# Side-chain changes in a minibinder against Natterin-3

The surface covered by the binder was a patch of strands and adjoining loops on Natterin-3 from Acari, where nonpolar side chains lay among charged ones. The binder was a 63-residue minibinder, and the target sequence may represent one domain of the protein. All structures were modeled, so every effect on binding is a prediction rather than a measurement.

Target sequence: MSEFYYNRHQGPKAHWIDAEGGFVPYGEAVVGGMDISGETLYVGRALQDGECIPGKIVPSHGVCYVAYAGREHPHRVYQVLRGHGLEFCWVPSSEGMTPTGAIEGGKTSDGESLFIGRTFHQGSHVIGKIHPSHGRLYIPFGGDEHSFSDYEVLCMKTVSL

Starting binder: MEYFSPEILLEMFLDMSKNVDEIGLEKLWEQMKNFLKLEGYDEKTLKKFEKVFLDLKKKVKKQ

Co-folded model of the target and the binder:
């Protein structure tokens, strides 16, 4: 019940920039992680099988990867989450829950909101989709979709004096 | 209203449509049509995408 209230009433607006081919607007793109090679990963989203799905932009690969139906999917055309580093924070959560201020990153074909999450997996900090009704974060990694019950959620900060 | 502007969404559709056969194109169109309706795009946009789909379908049938 509380998850419905958070998803419905407290999803702050994010600014998304159209991009392709690995482009990110450095200094304005939200950093989500780092792969094992040391490459910075950025928060992105793309259209996969009729769903808007958040995932990881890997500039050196020229794509945004999203997790769907057991697989990792590369997308050459995507959007980049735009923001200043002081506007966002990563908040621990679990079991599909998302705290106040969680950023809506997409939507399933059934109309359920997807949120932006990340977890540490095999030496990488990897961005993916939180699917509240499934209780899981799903990440694109190594060609496959992987799921986790514990994760961090990307949230909008409240500006403090 | 919408996650994607009609312009970038068309680029996504065209990119996904590369090197697909007629069955794959029909599947992509059905997914796109459902997405446009779910996200509340207007009828003008839906008709524009349908026209693009029909043009792509003609190209696939020539093969």
């Amino acid at each position: 019940m509380s998850e419905f209230y958070y998803n419905r009433h407290q999803g702050p607006k994010a600014h998304w920039i159209d991009a392709e081919g690995g482009f990110v607007p450095y200094g304005e793109a939200v950093v989500g992680g780092m792969d094992i090679s040391g490459e910075t990963l950025y928060v992105g989203r793309a259209l996969q099988d009729g769903e808007c799905i958040p995932g990881k932009i890997v500039p050196s690969h020229g794509v945004c990867y999203v997790a769907y139906a057991g697989r990792e999917h590369p997308h050459r055309v995507y959007q980049v989450l735009r923001g200043h580093g002081l506007e966002f924070c990563w908040v621990p959560s679990s079991e599909g829950m998302t705290p106040t201020g969680a950023i809506e990153g997409g939507k399933t074909s059934d109309g359920e909101s997807l949120f932006i999450g990340r977890t540490f997996h095999q030496g990488s900090h990897v961005i993916g989709k939180i699917h509240p009704s499934h209780g899981r974060l799903y990440i694109p990694f190594g060609g496959d979709e992987h799921s986790f019950s514990d994760y961090e959620v990307l949230c909008m900060k409240t500006v403090s004096l | 209203m919408e996650y994607f502007s009609p312009e970038i969404l068309l680029e996504m559709f065209l990119d996904m449509s590369k090197n697909v056969d007629e069955i794959g194109l029909e599947k992509l169109w059905e997914q796109m049509k459902n997405f446009l309706k779910l996200e509340g795009y207007d009828e003008k946009t839906l008709k524009k995408f349908e026209k693009v789909f029909l043009d792509l379908k003609k190209k696939v049938k020539k093969q």

Initially, Tyr3 and Phe4 in the binder's N-terminal loop lay against target Cys52 and its neighbors. Helix 1 ran past target Arg76, Val77 and Tyr78, while helix 2 covered target Leu47, Asp49 and Lys107. Each variant was compared with the reference, the best design up to that point. Residues below belong to the binder unless assigned to the target.

## L9W + D15E

L9W + D15E caused a large predicted impairment. In helix 1, Leu9 had only grazed target Leu47, while Asp15 had formed a salt bridge with target Arg76 and rested on target Val77. The variant could not be placed reliably. Either the bulky indole or the longer acid may have disturbed the fit.

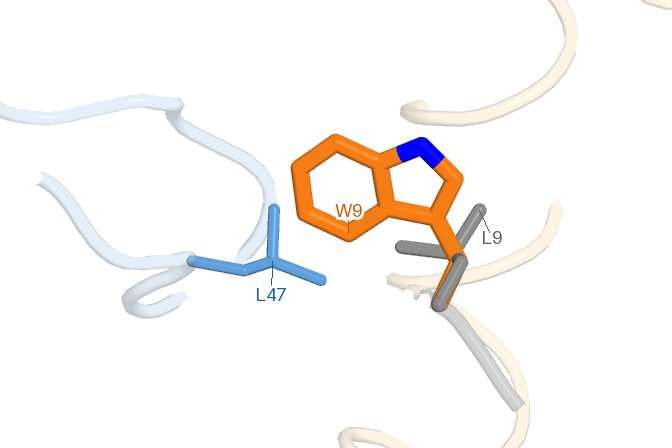
L9W near target Leu47, overlaid on the reference pose, with the old side chain gray, the new one orange and target residues blue. Only one of the repeated predictions is pictured each time, with dashes for its possible hydrogen bonds; the text counts only contacts that most of the models share.

## I8N + E11D

With I8N + E11D in place, the binder was predicted to fall far below the reference. In helix 1, Ile8 had packed against target Asp18 and Val77, and Glu11 had sat near the like-charged target Glu20. Neither replacement kept a stable contact, and the binder shifted, losing a Tyr3 hydrogen bond to target Gly106 and Leu38 packing against target Ser109. Loss of nonpolar surface at position 8 was a plausible cause, though it was not tested alone.

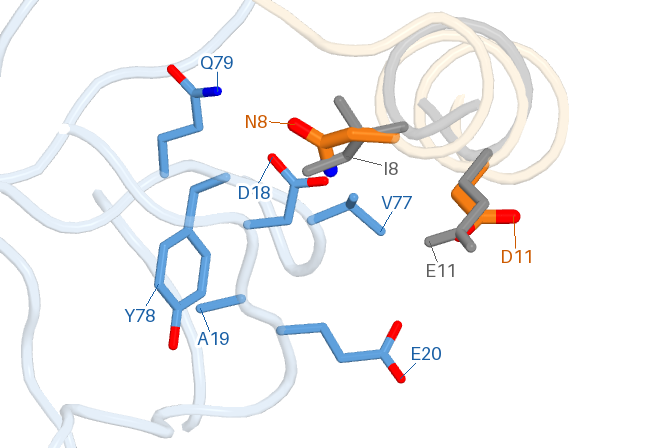
I8N + E11D with target Asp18, Glu20 and Val77.

## Y3Q

For Y3Q, predicted affinity went sharply down. Tyr3 had lain against target Arg45, Cys52, Glu104, Gly106 and Lys107, hydrogen bonding to Glu104 and the Gly106 backbone. Its own backbone had bonded to target Arg45 and Gln79. Glutamine gave no dependable binding arrangement, suggesting that a flexible amide could not replace a broad ring tipped with a hydroxyl.

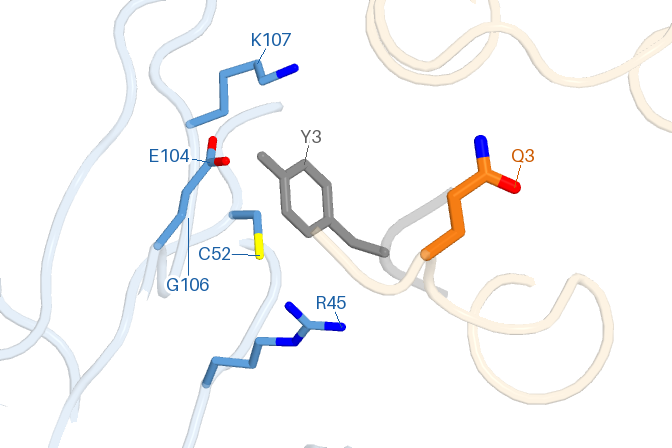
Y3Q with target Arg45, Cys52, Glu104, Gly106 and Lys107.

## D15Q + F35M

D15Q + F35M greatly hurt predicted binding. The changes removed the charge that paired with target Arg76 and the helix 2 ring that covered target Leu47 and Gly50. The modeled placement was too uncertain to show which loss mattered more.

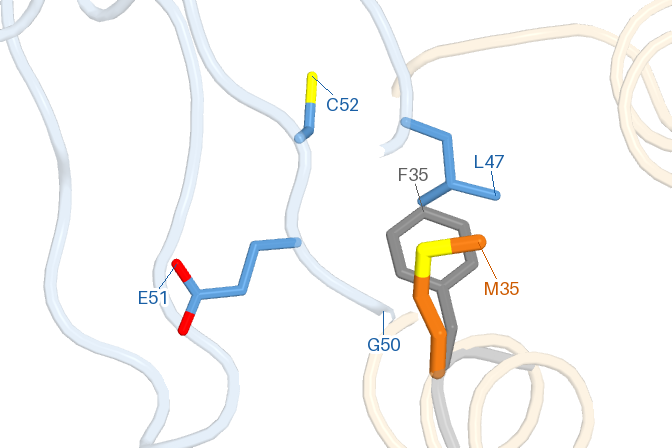
F35M overlaid on the reference pose, with target Leu47, Gly50 and Cys52.

## M16N

M16N produced a predicted improvement. Met16, in helix 1, had packed against target Leu47, whereas asparagine hydrogen bonded to that residue's backbone and to target His75. Met12 gained contact with target Leu47, although Met32 lost it and the Tyr3 backbone released target Gln79. The short amide appeared to suit polar groups that methionine had left unpaired. This variant became the reference.

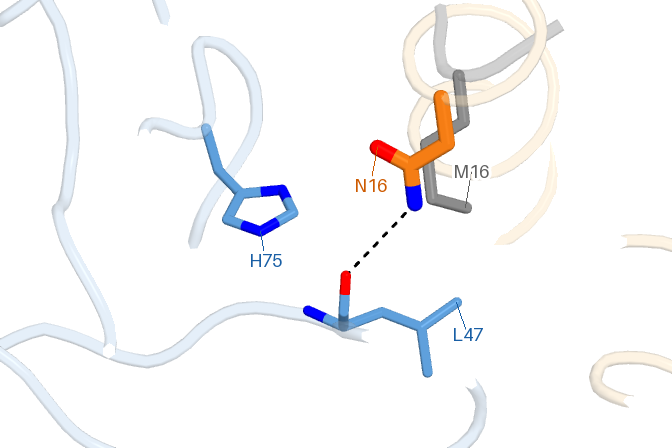
M16N with target Leu47 and His75.

## Q31N + N34G

With Q31N + N34G in helix 2, the binder outperformed the reference in prediction. Position 31 touched target Asp49 both before and after, and position 34 had no lasting contact in either form. The contacts lost in the preceding variant returned, while the Asn16 hydrogen bonds and Met12 packing against target Leu47 disappeared. These exchanges did not explain the gain. Both changes were carried forward.

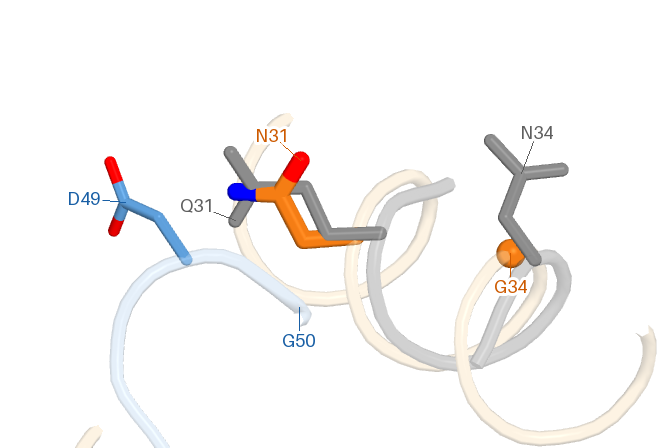
Q31N + N34G with target Asp49 and Gly50.

## D15Q

For D15Q alone, computed affinity dropped steeply. Glutamine still rested on target Val77 but could not form the salt bridge to target Arg76. Leu9, Met12 and Asn16 gained contacts with target Leu47, yet these did not compensate, and Leu38 left target Ser109. The result suggested that the negative charge contributed substantially.

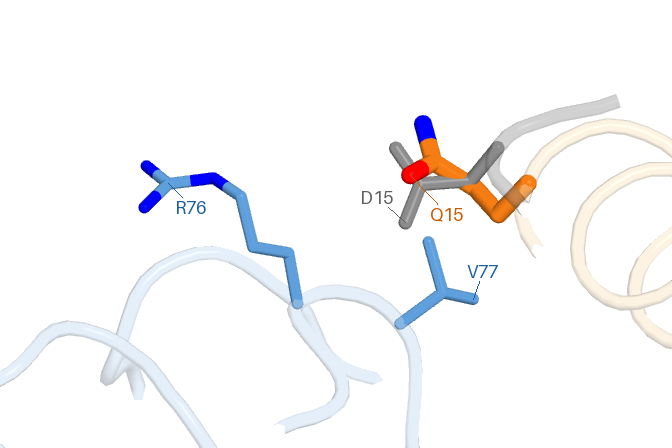
D15Q with target Arg76 and Val77.

## F4W + D15E

F4W + D15E was strongly detrimental to modeled binding. Tryptophan touched the same target residues as Phe4: Ala46, Leu47, Cys52 and Gln79. Glu15 kept the charge but made no persistent contact, and Tyr3 lost hydrogen bonds to target Arg45, Glu104 and Gly106. The larger ring may have displaced its neighbor, or the longer acid may have been poorly positioned for target Arg76.

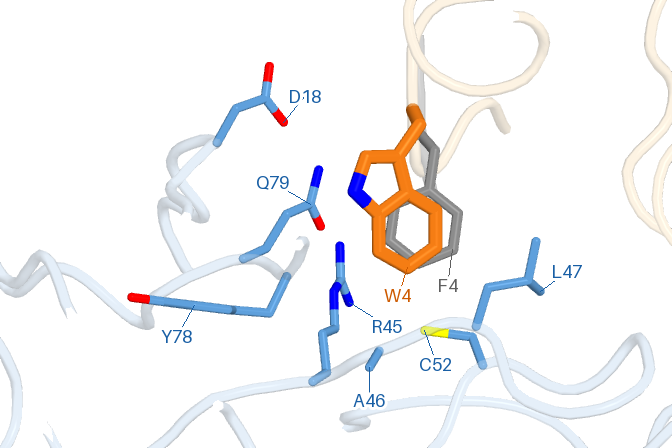
F4W with target Ala46, Leu47, Cys52 and Gln79.

## Y3L

Y3L gave a predicted impairment. Leucine retained the backbone hydrogen bond to target Arg45 and the packing against target Cys52, but no longer reached target Glu104, Gly106 or Lys107. Phe4 also lost contact with target Ala46. An aliphatic side chain apparently filled only part of the tyrosine site.

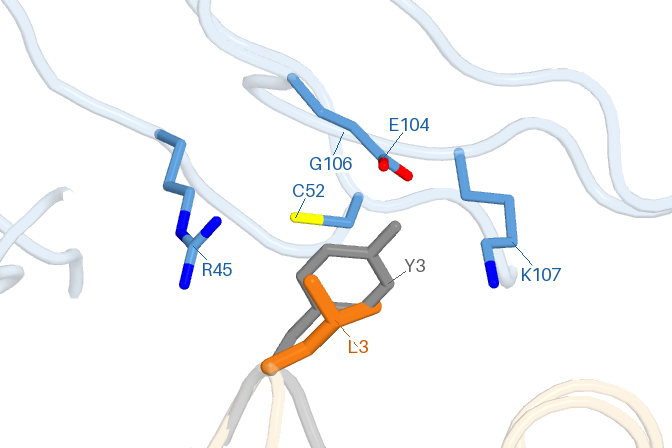
Y3L with target Arg45, Cys52, Glu104, Gly106 and Lys107.

## M12V + D15F

With M12V + D15F, the binder was expected to underperform the reference by a wide margin. Met12, in helix 1, had lain across target Val77 and Tyr78. Valine is shorter and less favorable in helices, and phenylalanine cannot form Asp15's salt bridge. No reliable complex emerged, and the two effects could not be separated.

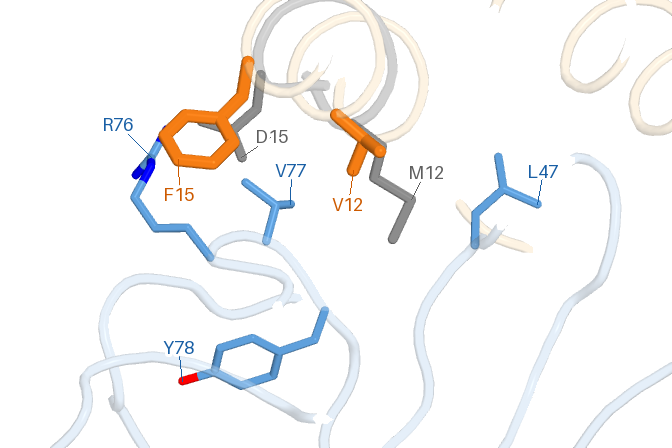
M12V + D15F with target Leu47, Arg76, Val77 and Tyr78.

## M12N + N31Q

For M12N + N31Q, predicted affinity was far lower, and the binder's position was uncertain. Glutamine at position 31 had been compatible with binding beside target Asp49 in earlier models. The likelier cause was therefore replacement of the nonpolar methionine over target Val77 and Tyr78 with a short polar amide.

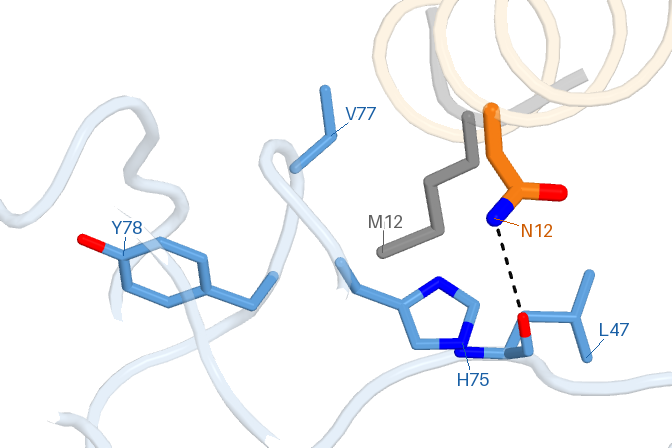
M12N with target Leu47, His75, Val77 and Tyr78.

## Y3Q + F4L

Y3Q + F4L severely hurt computed binding. It removed both aromatic rings from the loop lying against target Cys52, and no trustworthy placement was obtained. Because Y3Q alone had behaved similarly in an earlier background, this said little about leucine at position 4.

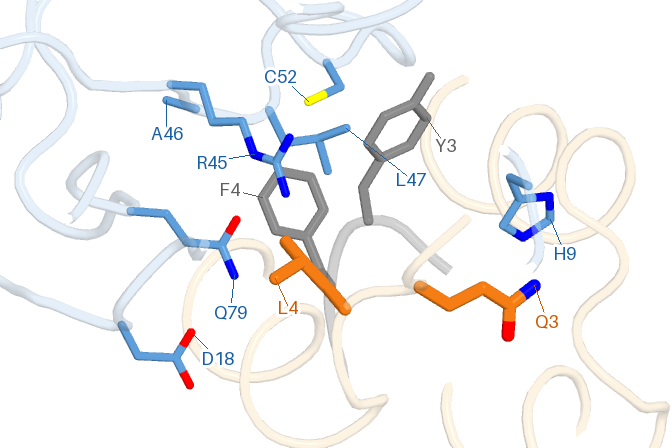
Y3Q + F4L overlaid on the reference pose, with target Arg45, Leu47, Cys52 and Gln79.

## F35W + L38F

F35W + L38F in helix 2 led to a predicted impairment. Trp35 kept target Leu47 and Gly50 and extended to Glu51 and Cys52. Phe38 kept target Gly111 but exchanged Ser109 for Lys107. Asp15 added packing against target Arg76, while Tyr3 lost its hydrogen bond to target Gly106. The added bulk may have crowded Tyr3, which shared target Cys52 and Lys107 with the new rings.

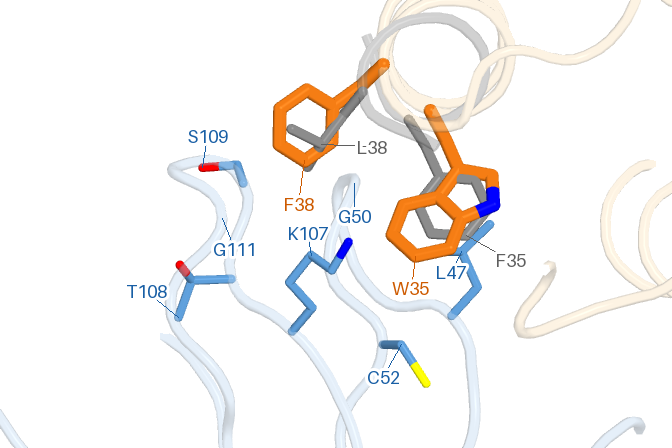
F35W + L38F with target Leu47, Gly50, Cys52, Lys107, Ser109 and Gly111.

## Y3I + N16Q

With Y3I + N16Q, the binder roughly matched the reference in prediction. Like leucine, Ile3 kept only the backbone bond to target Arg45 and packing against target Cys52. Asn16 had been just brushing target Leu47 and His75, whereas the longer Gln16 hydrogen bonded to the Leu47 backbone. That bond may have offset the loss of tyrosine, but neither change was tested alone. The reference was retained.

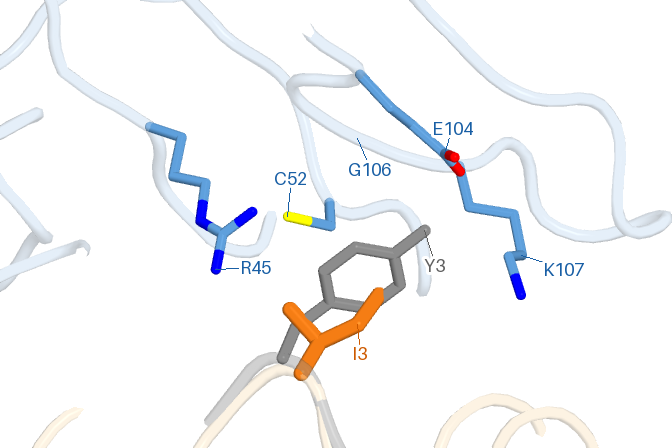
Y3I with target Arg45, Cys52, Glu104, Gly106 and Lys107.

## Y3V + F35L

For Y3V + F35L, predicted affinity went down. Val3 made the same reduced contacts as leucine and isoleucine, and Leu35 scarcely reached target Leu47 and Gly50. Leu9, Met12 and Asn16 gained contacts with target Leu47, while Met32 lost its own and Phe4 left target Ala46. Both smaller side chains probably left surface uncovered.

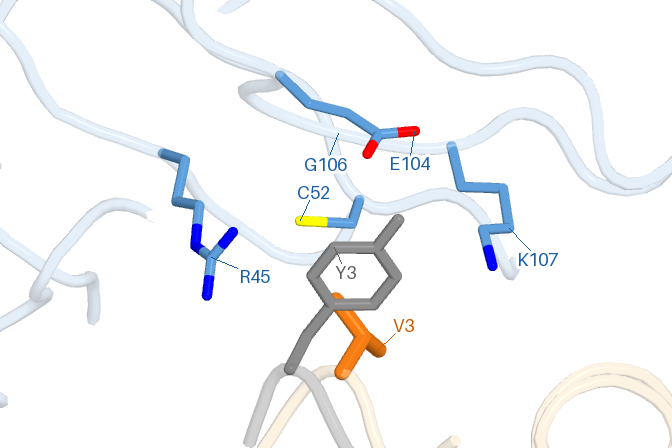
Y3V with target Arg45, Cys52, Glu104, Gly106 and Lys107.

## I8F + N31S

I8F + N31S helped predicted binding. Phe8 kept isoleucine's contacts with target Asp18 and Val77 and extended onto Tyr78 and Gln79, while Ser31 stayed against target Asp49. Met12 moved from target Tyr78 to Ala46 and Leu47, and Asn16 regained its bond to the Leu47 backbone. Phe4 lost target Ala46, and the Tyr3 backbone released target Arg45. The ring's wider coverage was a plausible source of the gain, although serine may have contributed. Both changes were kept.

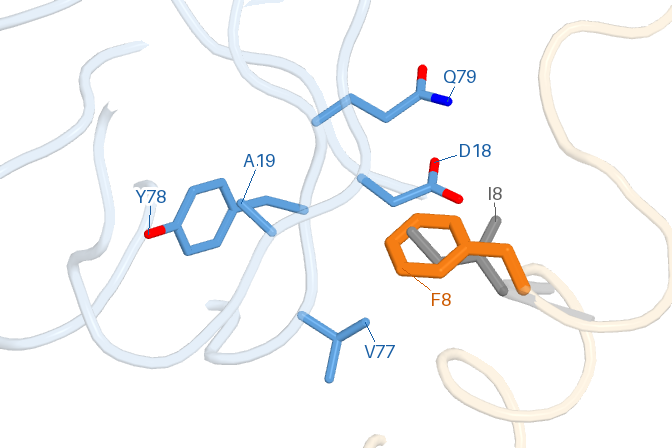
I8F with target Asp18, Val77, Tyr78 and Gln79.

## Resulting design

The best design overall differed from the start by I8F + M16N + Q31S + N34G. It was predicted to bind far better, with a confidently modeled interface.

Final binder: MEYFSPEFLLEMFLDNSKNVDEIGLEKLWESMKGFLKLEGYDEKTLKKFEKVFLDLKKKVKKQ

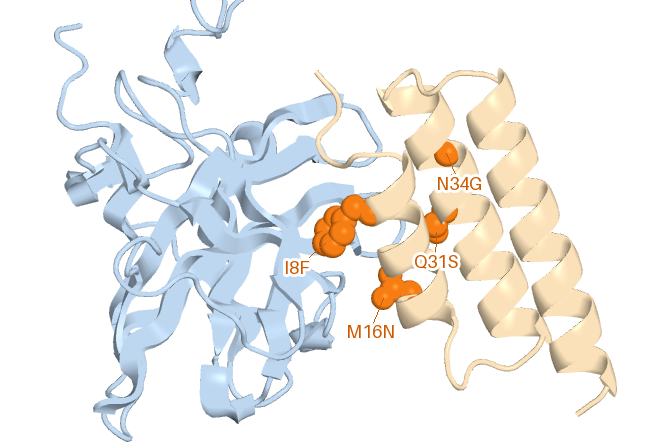
The final complex, with the target pale blue, the binder pale orange and side chains differing from the start as orange spheres.

## What the predictions favored

The predictions favored tyrosine at position 3, spanning target Arg45, Cys52 and Lys107 and hydrogen bonding to Glu104 and Gly106. Nonpolar cover over target Leu47, Cys52 and Val77 came from phenylalanines at 4, 8 and 35 and methionines at 12 and 32, although these preferences were not isolated by single changes.

Among polar positions, an amide suited 16, near target His75 and the Leu47 backbone. Aspartate was preferred at 15, although its salt bridge to target Arg76 was absent from the final model. Position 31 accepted small polar residues beside target Asp49, and the untested Glu39 paired with target Lys107.

The predictions argued most directly against glutamine at 3 or 15 and leucine at 3. On the evidence of paired changes, they also disfavored asparagine at 8 or 12, other replacements of Asp15, and added bulk at 4, 9, 35 or 38.